# Mutational analysis of an antibody Fv against a DUF1934 protein

The target is a DUF1934 domain-containing protein from Bacillota.

Target sequence: MKTKIQLIDKISNQVIYEGKALIESDLSKEKLVFQDEERTYVWKVFEKGLIIETISEANVHLTLRQDHSTQGHIRTDFGQIDLQCRTTLYKIDKNYVEVVYELLQGKDSQNFHFILYKMNEEELHEIH

Starting Fv, numbered sequentially along each chain: VH: EVTLKESGPALVKPTQTLTLTCTFSGFSSKSRSPDVGWIRQPPGKALEWLANILPENLKSYNPSLKNRLTISKDTSKNQVVLTMTNMDPVDTATYYCARPRGPVFSVWGQGTMVTVSS VL: DIQMTQSPSSLSASVGDRVTITCLASEDINKKLAWYQQKPGKAPKLLIYAADKLESGVPSRFSGSGSGTDYTLTISSLQPEDFATYYCQQIKTPPLTFGGGTKVEIK

The predicted pose of the binder on its target:
């Protein structure tokens, strides 16, 4: 099933993706697949957490679970960067995923805030 | 094949902010800038890692310079921008942008020499 | 931070010589090490990653070895085009620190 989505970076307050996503659901999760010319993005939306994967020559895997310290990585043919993830907010609704998290790499850390909206055709016409 | 080229001023006065741009060719997506690392090399001295911008807009900075560095992507121009505040003569170096493959830098720009003096 | 101590700082050798360059990490980096070659006036070029894996297009006379904290770059038969400075880099964790470099001069 294909649905229009909008992915917003709330720290910069910019839309970073707007387009079609393939949505697949089972008993435990909703999987959203969307892509640009170079990368395939996979968001696996679970009741209690989110897995973000980016598939390209650099493969990203982030496990995000509210109030947990979890692991992530960036993997290439040349090596892997290990990441620690700390998620402070994970909120879902039928048309909405919001996540706030911190990625730690060595002594460095960075905060992220994303909202993904699933949109219907009426909303898309109003946006353009 | 992706190629990279650094641009910026050749001369900067002490206390000024340096702005460097890494420009890409051979990269087809206008919706995304490629991932980039910045490395510098003072004349006759060793390489020093400055910053990376990686997938998912993950930024990391050399902690000795973290308060002075900002890295960002400009997807409309296929560019990555590095700014470095409060320049000092000890910051005189050749500045390189490079393509990270994980923690390794596989493709490097030609470098741009930046001199900091009155 | 992981410190990388590279030795020697410089050396002179004749064409055909076997050259070894060492790199010591301040802690175990589990083969997460890269080697770069830099010729005068040029950008660095990746030679070896993961301690012992040769980058595409790099001549087979270059090899890397080591584990733990001790790593070696070997040039089995030095060629005139190998006049350069060589750098190791730990690739285990940021800051991604480089060694001080080894300048190889051809006699």
């Amino acid at each position: 099933m294909k649905t229009k989505i909008q992915l917003i970076d709330k720290i910069s307050n910019q839309v970073i993706y707007e387009g079609k996503a393939l949505i697949e659901s089972d008993l435990s999760k909703e999987k959203l697949v969307f892509q640009d010319e170079e990368r395939t993005y996979v968001w696996k939306v679970f009741e209690k957490g989110l897995i973000i994967e980016t598939i390209s020559e650099a493969n990203v895997h982030l496990t995000l679970r509210q109030d947990h310290s979890t692991q992530g990585h960036i993997r290439t043919d040349f090596g892997q960067i290990d990441l620690q993830c700390r998620t402070t907010l994970y909120k879902i609704d039928k048309n909405y995923v919001e996540v706030v998290y911190e990625l730690l790499q060595g002594k460095d850390s960075q905060n992220f805030h994303f909202i993904l909206y699933k949109m219907n055709e009426e909303e898309l016409h109003e946006i353009h | 094949e992706v190629t990279l080229k650094e641009s910026g001023p050749a001369l900067v006065k002490p206390t000024q902010t340096l702005t460097l741009t890494c420009t890409f060719s051979g990269f087809s997506s206008k919706s995304r800038s490629p991932d980039v690392g910045w490395i510098r090399q003072p004349p006759g001295k060793a390489l020093e890692w400055l910053a990376n911008i990686l997938p998912e807009n993950l930024k990391s900075y050399n902690p000795s310079l973290k308060n002075r560095l900002t890295i960002s992507k400009d997807t409309s121009k296929n560019q990555v921008v590095l700014t470095m505040t409060n320049m000092d003569p000890v910051d005189t170096a050749t500045y390189y942008c490079a393509r990270p493959r994980g923690p390794v830098f596989s493709v490097w720009g030609q470098g741009t020499m930046v001199t900091v003096s009155s | 931070d992981i410190q990388m101590t590279q030795s020697p700082s410089s050396l002179s050798a004749s064409v055909g010589d076997r050259v070894t360059i060492t790199c010591l990490a301040s802690e175990d980096i589990n083969k997460k090490l890269a080697w770069y070659q830099q010729k005068p006036g040029k950008a660095p070029k990746l030679l070896i990653y993961a301690a012992d894996k040769l980058e595409s297009g790099v001549p087979s006379r270059f090899s890397g070895s080591g584990s733990g904290t001790d790593y070696t770059l070997t040039i089995s038969s030095l060629q005139p085009e190998d006049f350069a400075t060589y750098y190791c880099q730990q690739i285990k964790t940021p800051p991604l620190t480089f060694g001080g470099g080894t300048k190889v001069e051809i006699k």

All structures and changes in binding described here are computed predictions, not measurements.

## 1. Light P94L

Light P94L leaves predicted affinity essentially unchanged. In CDR-L3, proline and leucine both rest against target Gln105, so the larger side chain finds no additional partner. The starting design remains the incumbent.

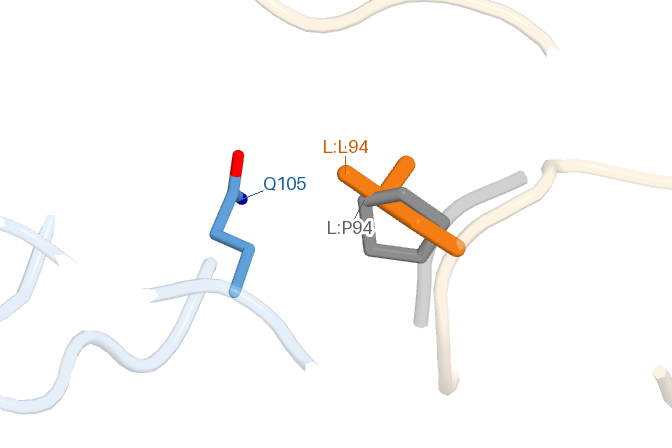
Light P94L beside target Gln105, with the old side chain in gray, the new one in orange and the target in blue. Here and below, any dashes link polar atoms that lie close in one sampled model; the discussion ignores those that don't recur across predictions.

## 2. Heavy P55A + R99K

With heavy P55A + R99K, predicted affinity falls sharply. In the incumbent, CDR-H2 Pro55 sits against target Val60 and Ile74, and CDR-H3 Arg99 forms a salt bridge with target Glu57. The variant cannot be placed reliably on the target. Alanine offers less nonpolar surface and rigidity, while lysine keeps the charge but alters its reach; either could be responsible. Neither is kept.

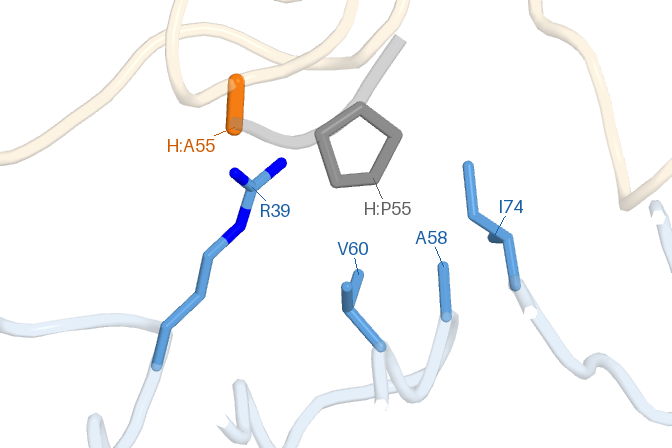
Heavy P55A, superimposed on the incumbent's pose, with target Arg39, Ala58, Val60 and Ile74.

## 3. Heavy V104F

Heavy V104F is inferior by the score and is dropped. This CDR-H3 position touches target Phe78 with either side chain, but light Leu46 and Glu55 lose their contacts with that ring. The bulkier phenylalanine may disturb a site shared by both chains, at a cost that a new hydrogen bond from light Lys32 to the backbone of target Gln80 does not repay.

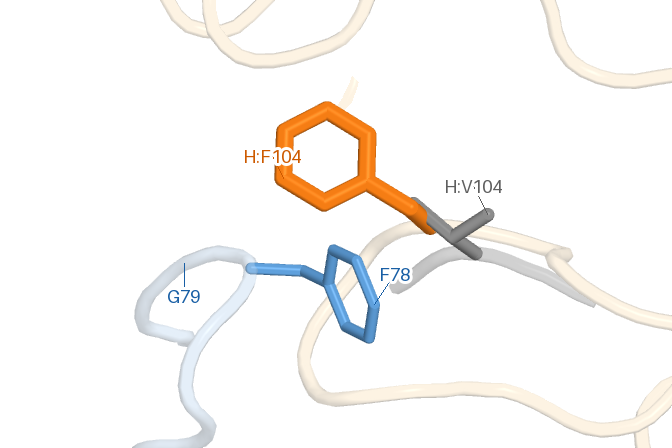
Heavy V104F with target Phe78 and Gly79.

## 4. Heavy L58G

Heavy L58G is expected to reduce affinity greatly. Leu58 of CDR-H2 lies against a hydrophobic patch formed by target Leu83, Leu103 and Phe112, and the glycine variant yields no dependable model of the complex. Removing the side chain probably uncovers this patch and loosens the loop. Leucine stays.

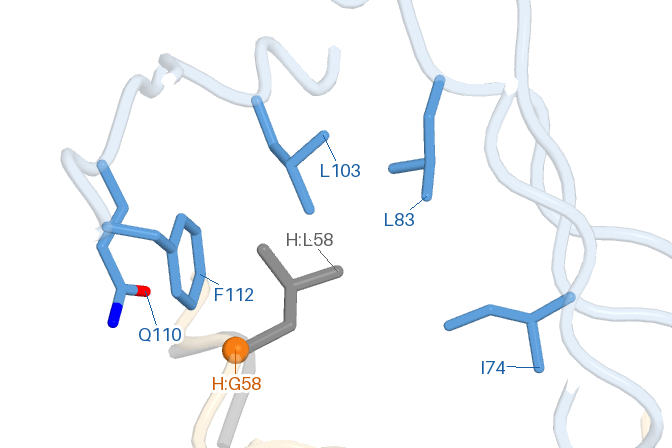
Heavy L58G, superimposed on the incumbent's pose, with target Ile74, Leu83, Leu103, Gln110 and Phe112.

## 5. Heavy E56S

Predicted affinity falls steeply with heavy E56S, and the incumbent stands. Glu56 of CDR-H2 hydrogen-bonds to target Thr54 and leans on target Val60. The variant's binding geometry is uncertain, but serine is plausibly too short to fill the space beside these strand residues.

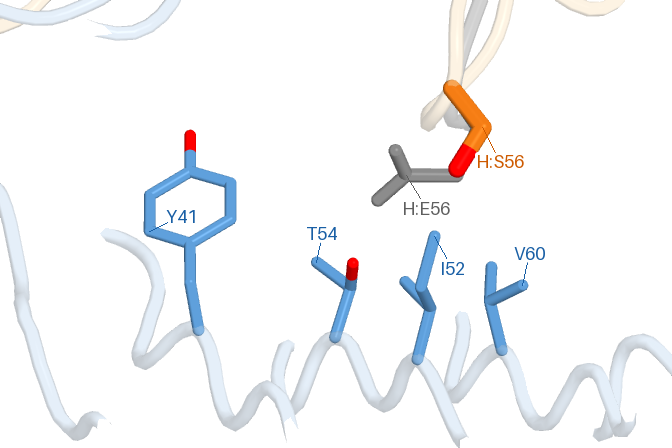
Heavy E56S with target Tyr41, Ile52, Thr54 and Val60.

## 6. Heavy R32W + G102I

Heavy R32W + G102I is about level with the incumbent by the score. CDR-H1 position 32 makes no persistent contact as arginine or tryptophan. In CDR-H3, Ile102 preserves glycine's backbone hydrogen bond to target Thr76 and adds packing against target Ile74 and Ile81. Heavy Ser33 gains a hydrogen bond to target Arg39, while heavy Leu54 leaves target Ile74. Gains and losses may cancel, and the pair is not retained.

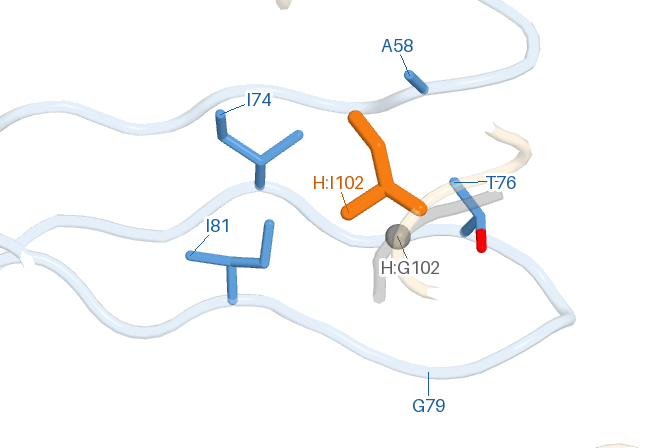
Heavy G102I with target Ala58, Ile74, Thr76, Gly79 and Ile81.

## 7. Heavy R32K + K59I

No appreciable change in affinity is expected from heavy R32K + K59I. Unlike arginine, heavy Lys32 engages target Glu38 through packing and a backbone hydrogen bond. CDR-H2 Ile59 keeps the backbone bond to target Gln110 but loses lysine's packing there. Heavy Glu56 also settles against target Thr54 as heavy Pro55 parts from target Val60. The exchange appears even, and the incumbent is unchanged.

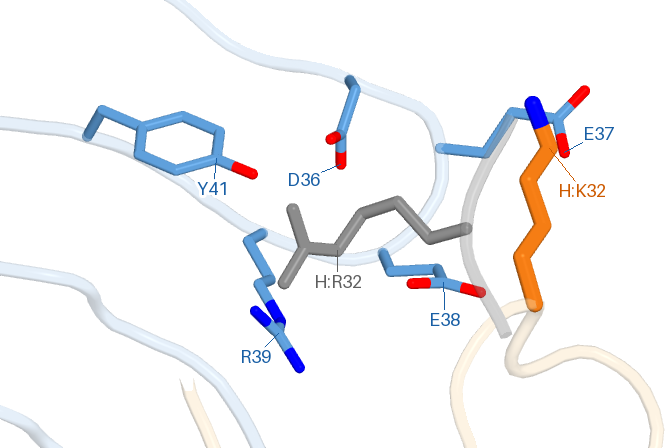
Heavy R32K with target Asp36, Glu37, Glu38, Arg39 and Tyr41.

## 8. Heavy Y61K

Heavy Y61K is neutral by the score and is not adopted. Both residues at this CDR-H2 position make a backbone hydrogen bond to target Asp108, which may explain why the side chain matters little.

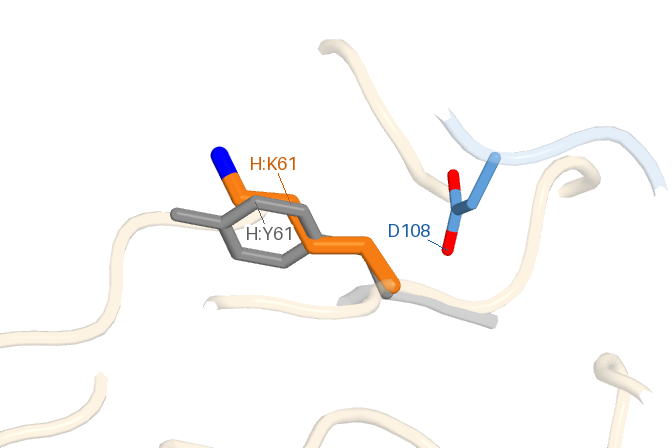
Heavy Y61K with target Asp108.

## 9. Light Y49L

Light Y49L is expected to reduce affinity. Although a framework residue, light Tyr49 contacts target Phe78 directly. No trustworthy pose emerges for the variant, but leucine presumably matches that ring less well than a broad aromatic side chain does. Tyrosine is retained.

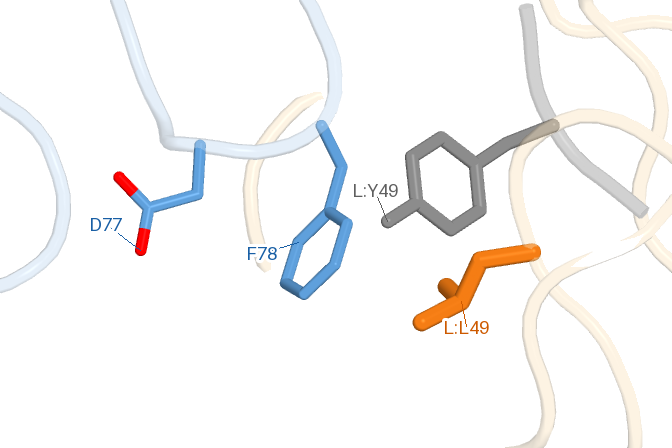
Light Y49L with target Asp77 and Phe78.

## 10. Heavy P103N

With heavy P103N, predicted affinity rises sharply. CDR-H3 Pro103 touches target Gly79 and Ile81, whereas asparagine keeps only the latter contact. The gains lie elsewhere: heavy Arg101 forms a salt bridge with target Asp77, and light Lys32 hydrogen-bonds to the backbone of target Gln80. Heavy Arg101 gives up its backbone bond to target Thr76, and heavy Leu54 its contact with target Ile74. Releasing proline's backbone constraint may let the loop seat more favorably, although the contacts alone do not explain so large an effect. This design becomes the incumbent.

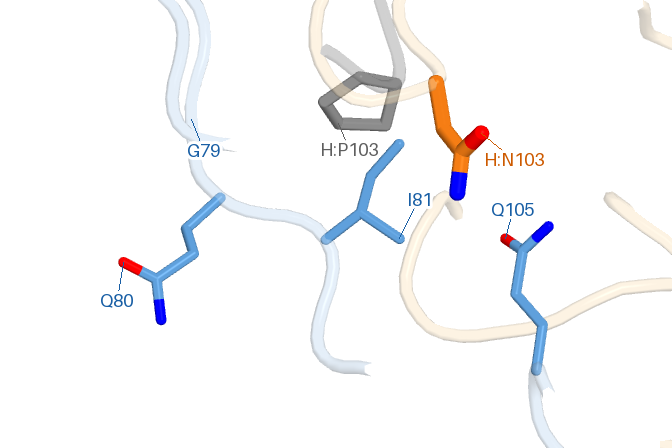
Heavy P103N with target Gly79, Gln80, Ile81 and Gln105.

## 11. Heavy P34L

Heavy P34L is superior by the score and is carried forward. CDR-H1 Pro34 has no stable partner, while leucine lies against target Glu38 and makes a backbone hydrogen bond to it. On either side, heavy Ser33 hydrogen-bonds to target Glu57 and heavy Asp35 forms a salt bridge with target Arg39. This broader engagement seems to outweigh two costs at target Glu57: the nearby negative charge of heavy Asp35 and a lost salt bridge from heavy Arg101.

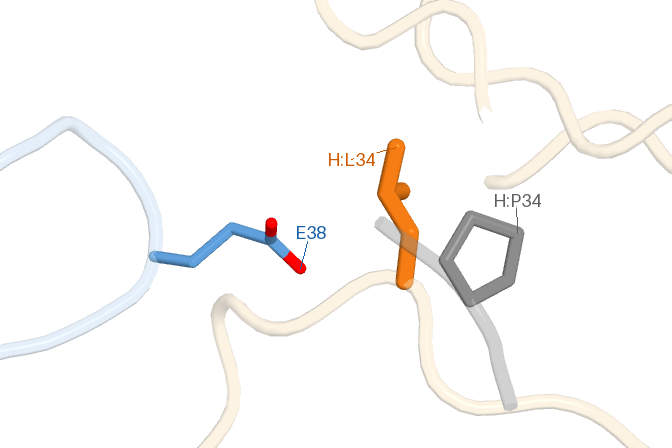
Heavy P34L with target Glu38.

## 12. Heavy V36A + E56I

Heavy V36A + E56I is expected to enhance affinity, and both mutations join the incumbent. CDR-H1 position 36 has no lasting target contact before or after. Heavy Ile56 trades glutamate's contacts with target Thr54 and Val60 for packing against target Leu62. Heavy Lys73 also meets target Glu38, while heavy Asn103 loses a hydrogen bond to target Gln105. A sizeable nonpolar residue may suit the surface around target Leu62 better than charged glutamate or small serine, but its contribution cannot be separated from that of V36A.

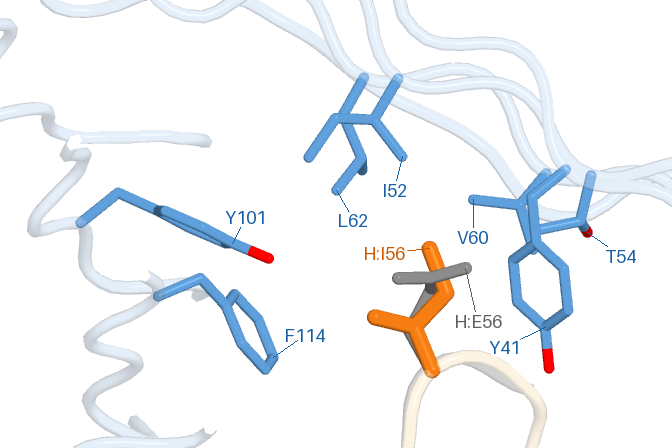
Heavy E56I with target Tyr41, Ile52, Thr54, Val60, Leu62, Tyr101 and Phe114.

## 13. Heavy S33D

Predicted affinity holds roughly steady with heavy S33D, which is not kept. In CDR-H1, aspartate still touches target Glu38 but replaces serine's hydrogen bonds to target Glu57 with a close approach of like charges. The salt bridge to that glutamate passes from heavy Arg99 to heavy Arg101, which ceases to pack against it. At target Glu38, packing by heavy Thr75 replaces that by heavy Leu34. These rearrangements may absorb the repulsion.

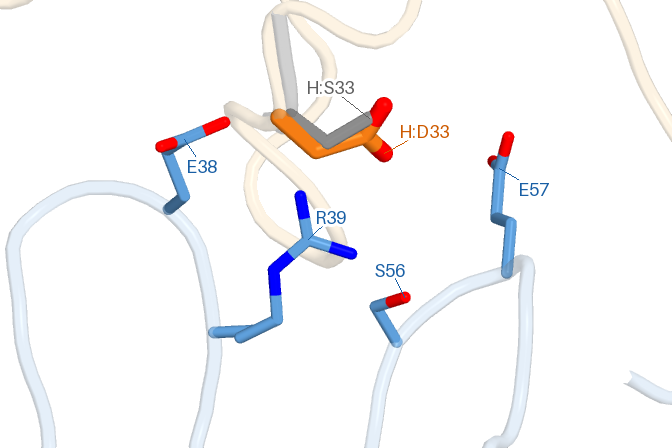
Heavy S33D with target Glu38, Arg39, Ser56 and Glu57.

## 14. Heavy R101Q + G102A

Heavy R101Q + G102A is comparable to the incumbent by the score and does not replace it. In CDR-H3, Gln101 retains arginine's packing against target Thr76 and Phe78, but not Glu57. Heavy Ala102 exchanges the backbone bond to target Thr76 for contact with target Gly79 and Gln80. Heavy Asn103 gains a hydrogen bond to target Gln105 and light Pro94 reaches target Asp108, possibly offsetting the losses.

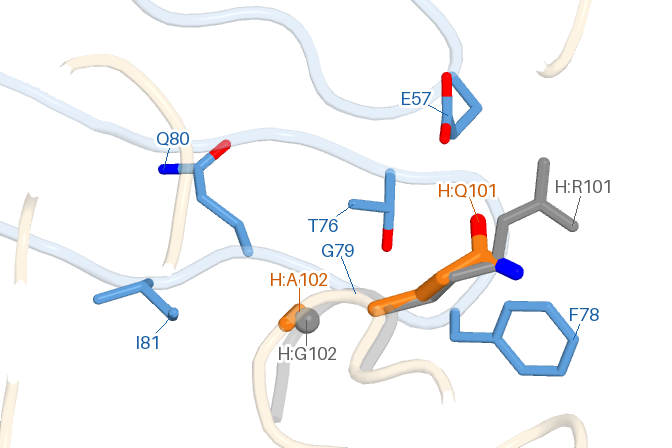
Heavy R101Q + G102A with target Glu57, Thr76, Phe78, Gly79, Gln80 and Ile81.

## Final design and target preferences

The best design carries heavy P34L + V36A + E56I + P103N. Its predicted affinity is far above that of the starting Fv, and its interface is modelled with confidence.

Final sequence: VH: EVTLKESGPALVKPTQTLTLTCTFSGFSSKSRSLDAGWIRQPPGKALEWLANILPINLKSYNPSLKNRLTISKDTSKNQVVLTMTNMDPVDTATYYCARPRGNVFSVWGQGTMVTVSS VL: DIQMTQSPSSLSASVGDRVTITCLASEDINKKLAWYQQKPGKAPKLLIYAADKLESGVPSRFSGSGSGTDYTLTISSLQPEDFATYYCQQIKTPPLTFGGGTKVEIK

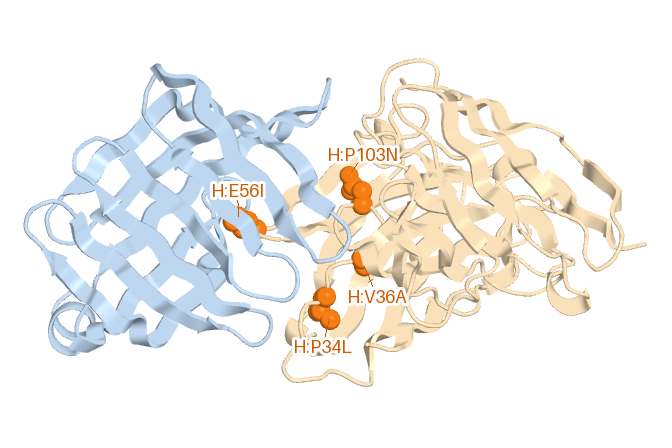
The final complex, with the target in pale blue, the binder in pale orange and side chains that differ from the start as orange spheres.

The predictions favor a nonpolar CDR-H2 face against the target's strands: heavy Leu54, Pro55, Ile56 and Leu58 together cover target Val60, Leu62, Ile74 and Leu83, beside backbone hydrogen bonds to target Gln110. Target Phe78 is preferably held between the chains, with an aromatic residue at light 49 and a compact one at heavy 104.

Asparagine at heavy 103 and leucine at heavy 34 are each favored over proline, contacting target Ile81 and Glu38 respectively. Target Arg39 and Glu57 find complementary charges in heavy Asp35 and Arg99, while the substitutions tried at heavy 32, 33, 59, 61, 101 and 102, mostly in pairs, make little net difference. The predictions disfavor very small residues at heavy 56 or 58, phenylalanine at heavy 104, leucine at light 49 and the combination heavy P55A + R99K.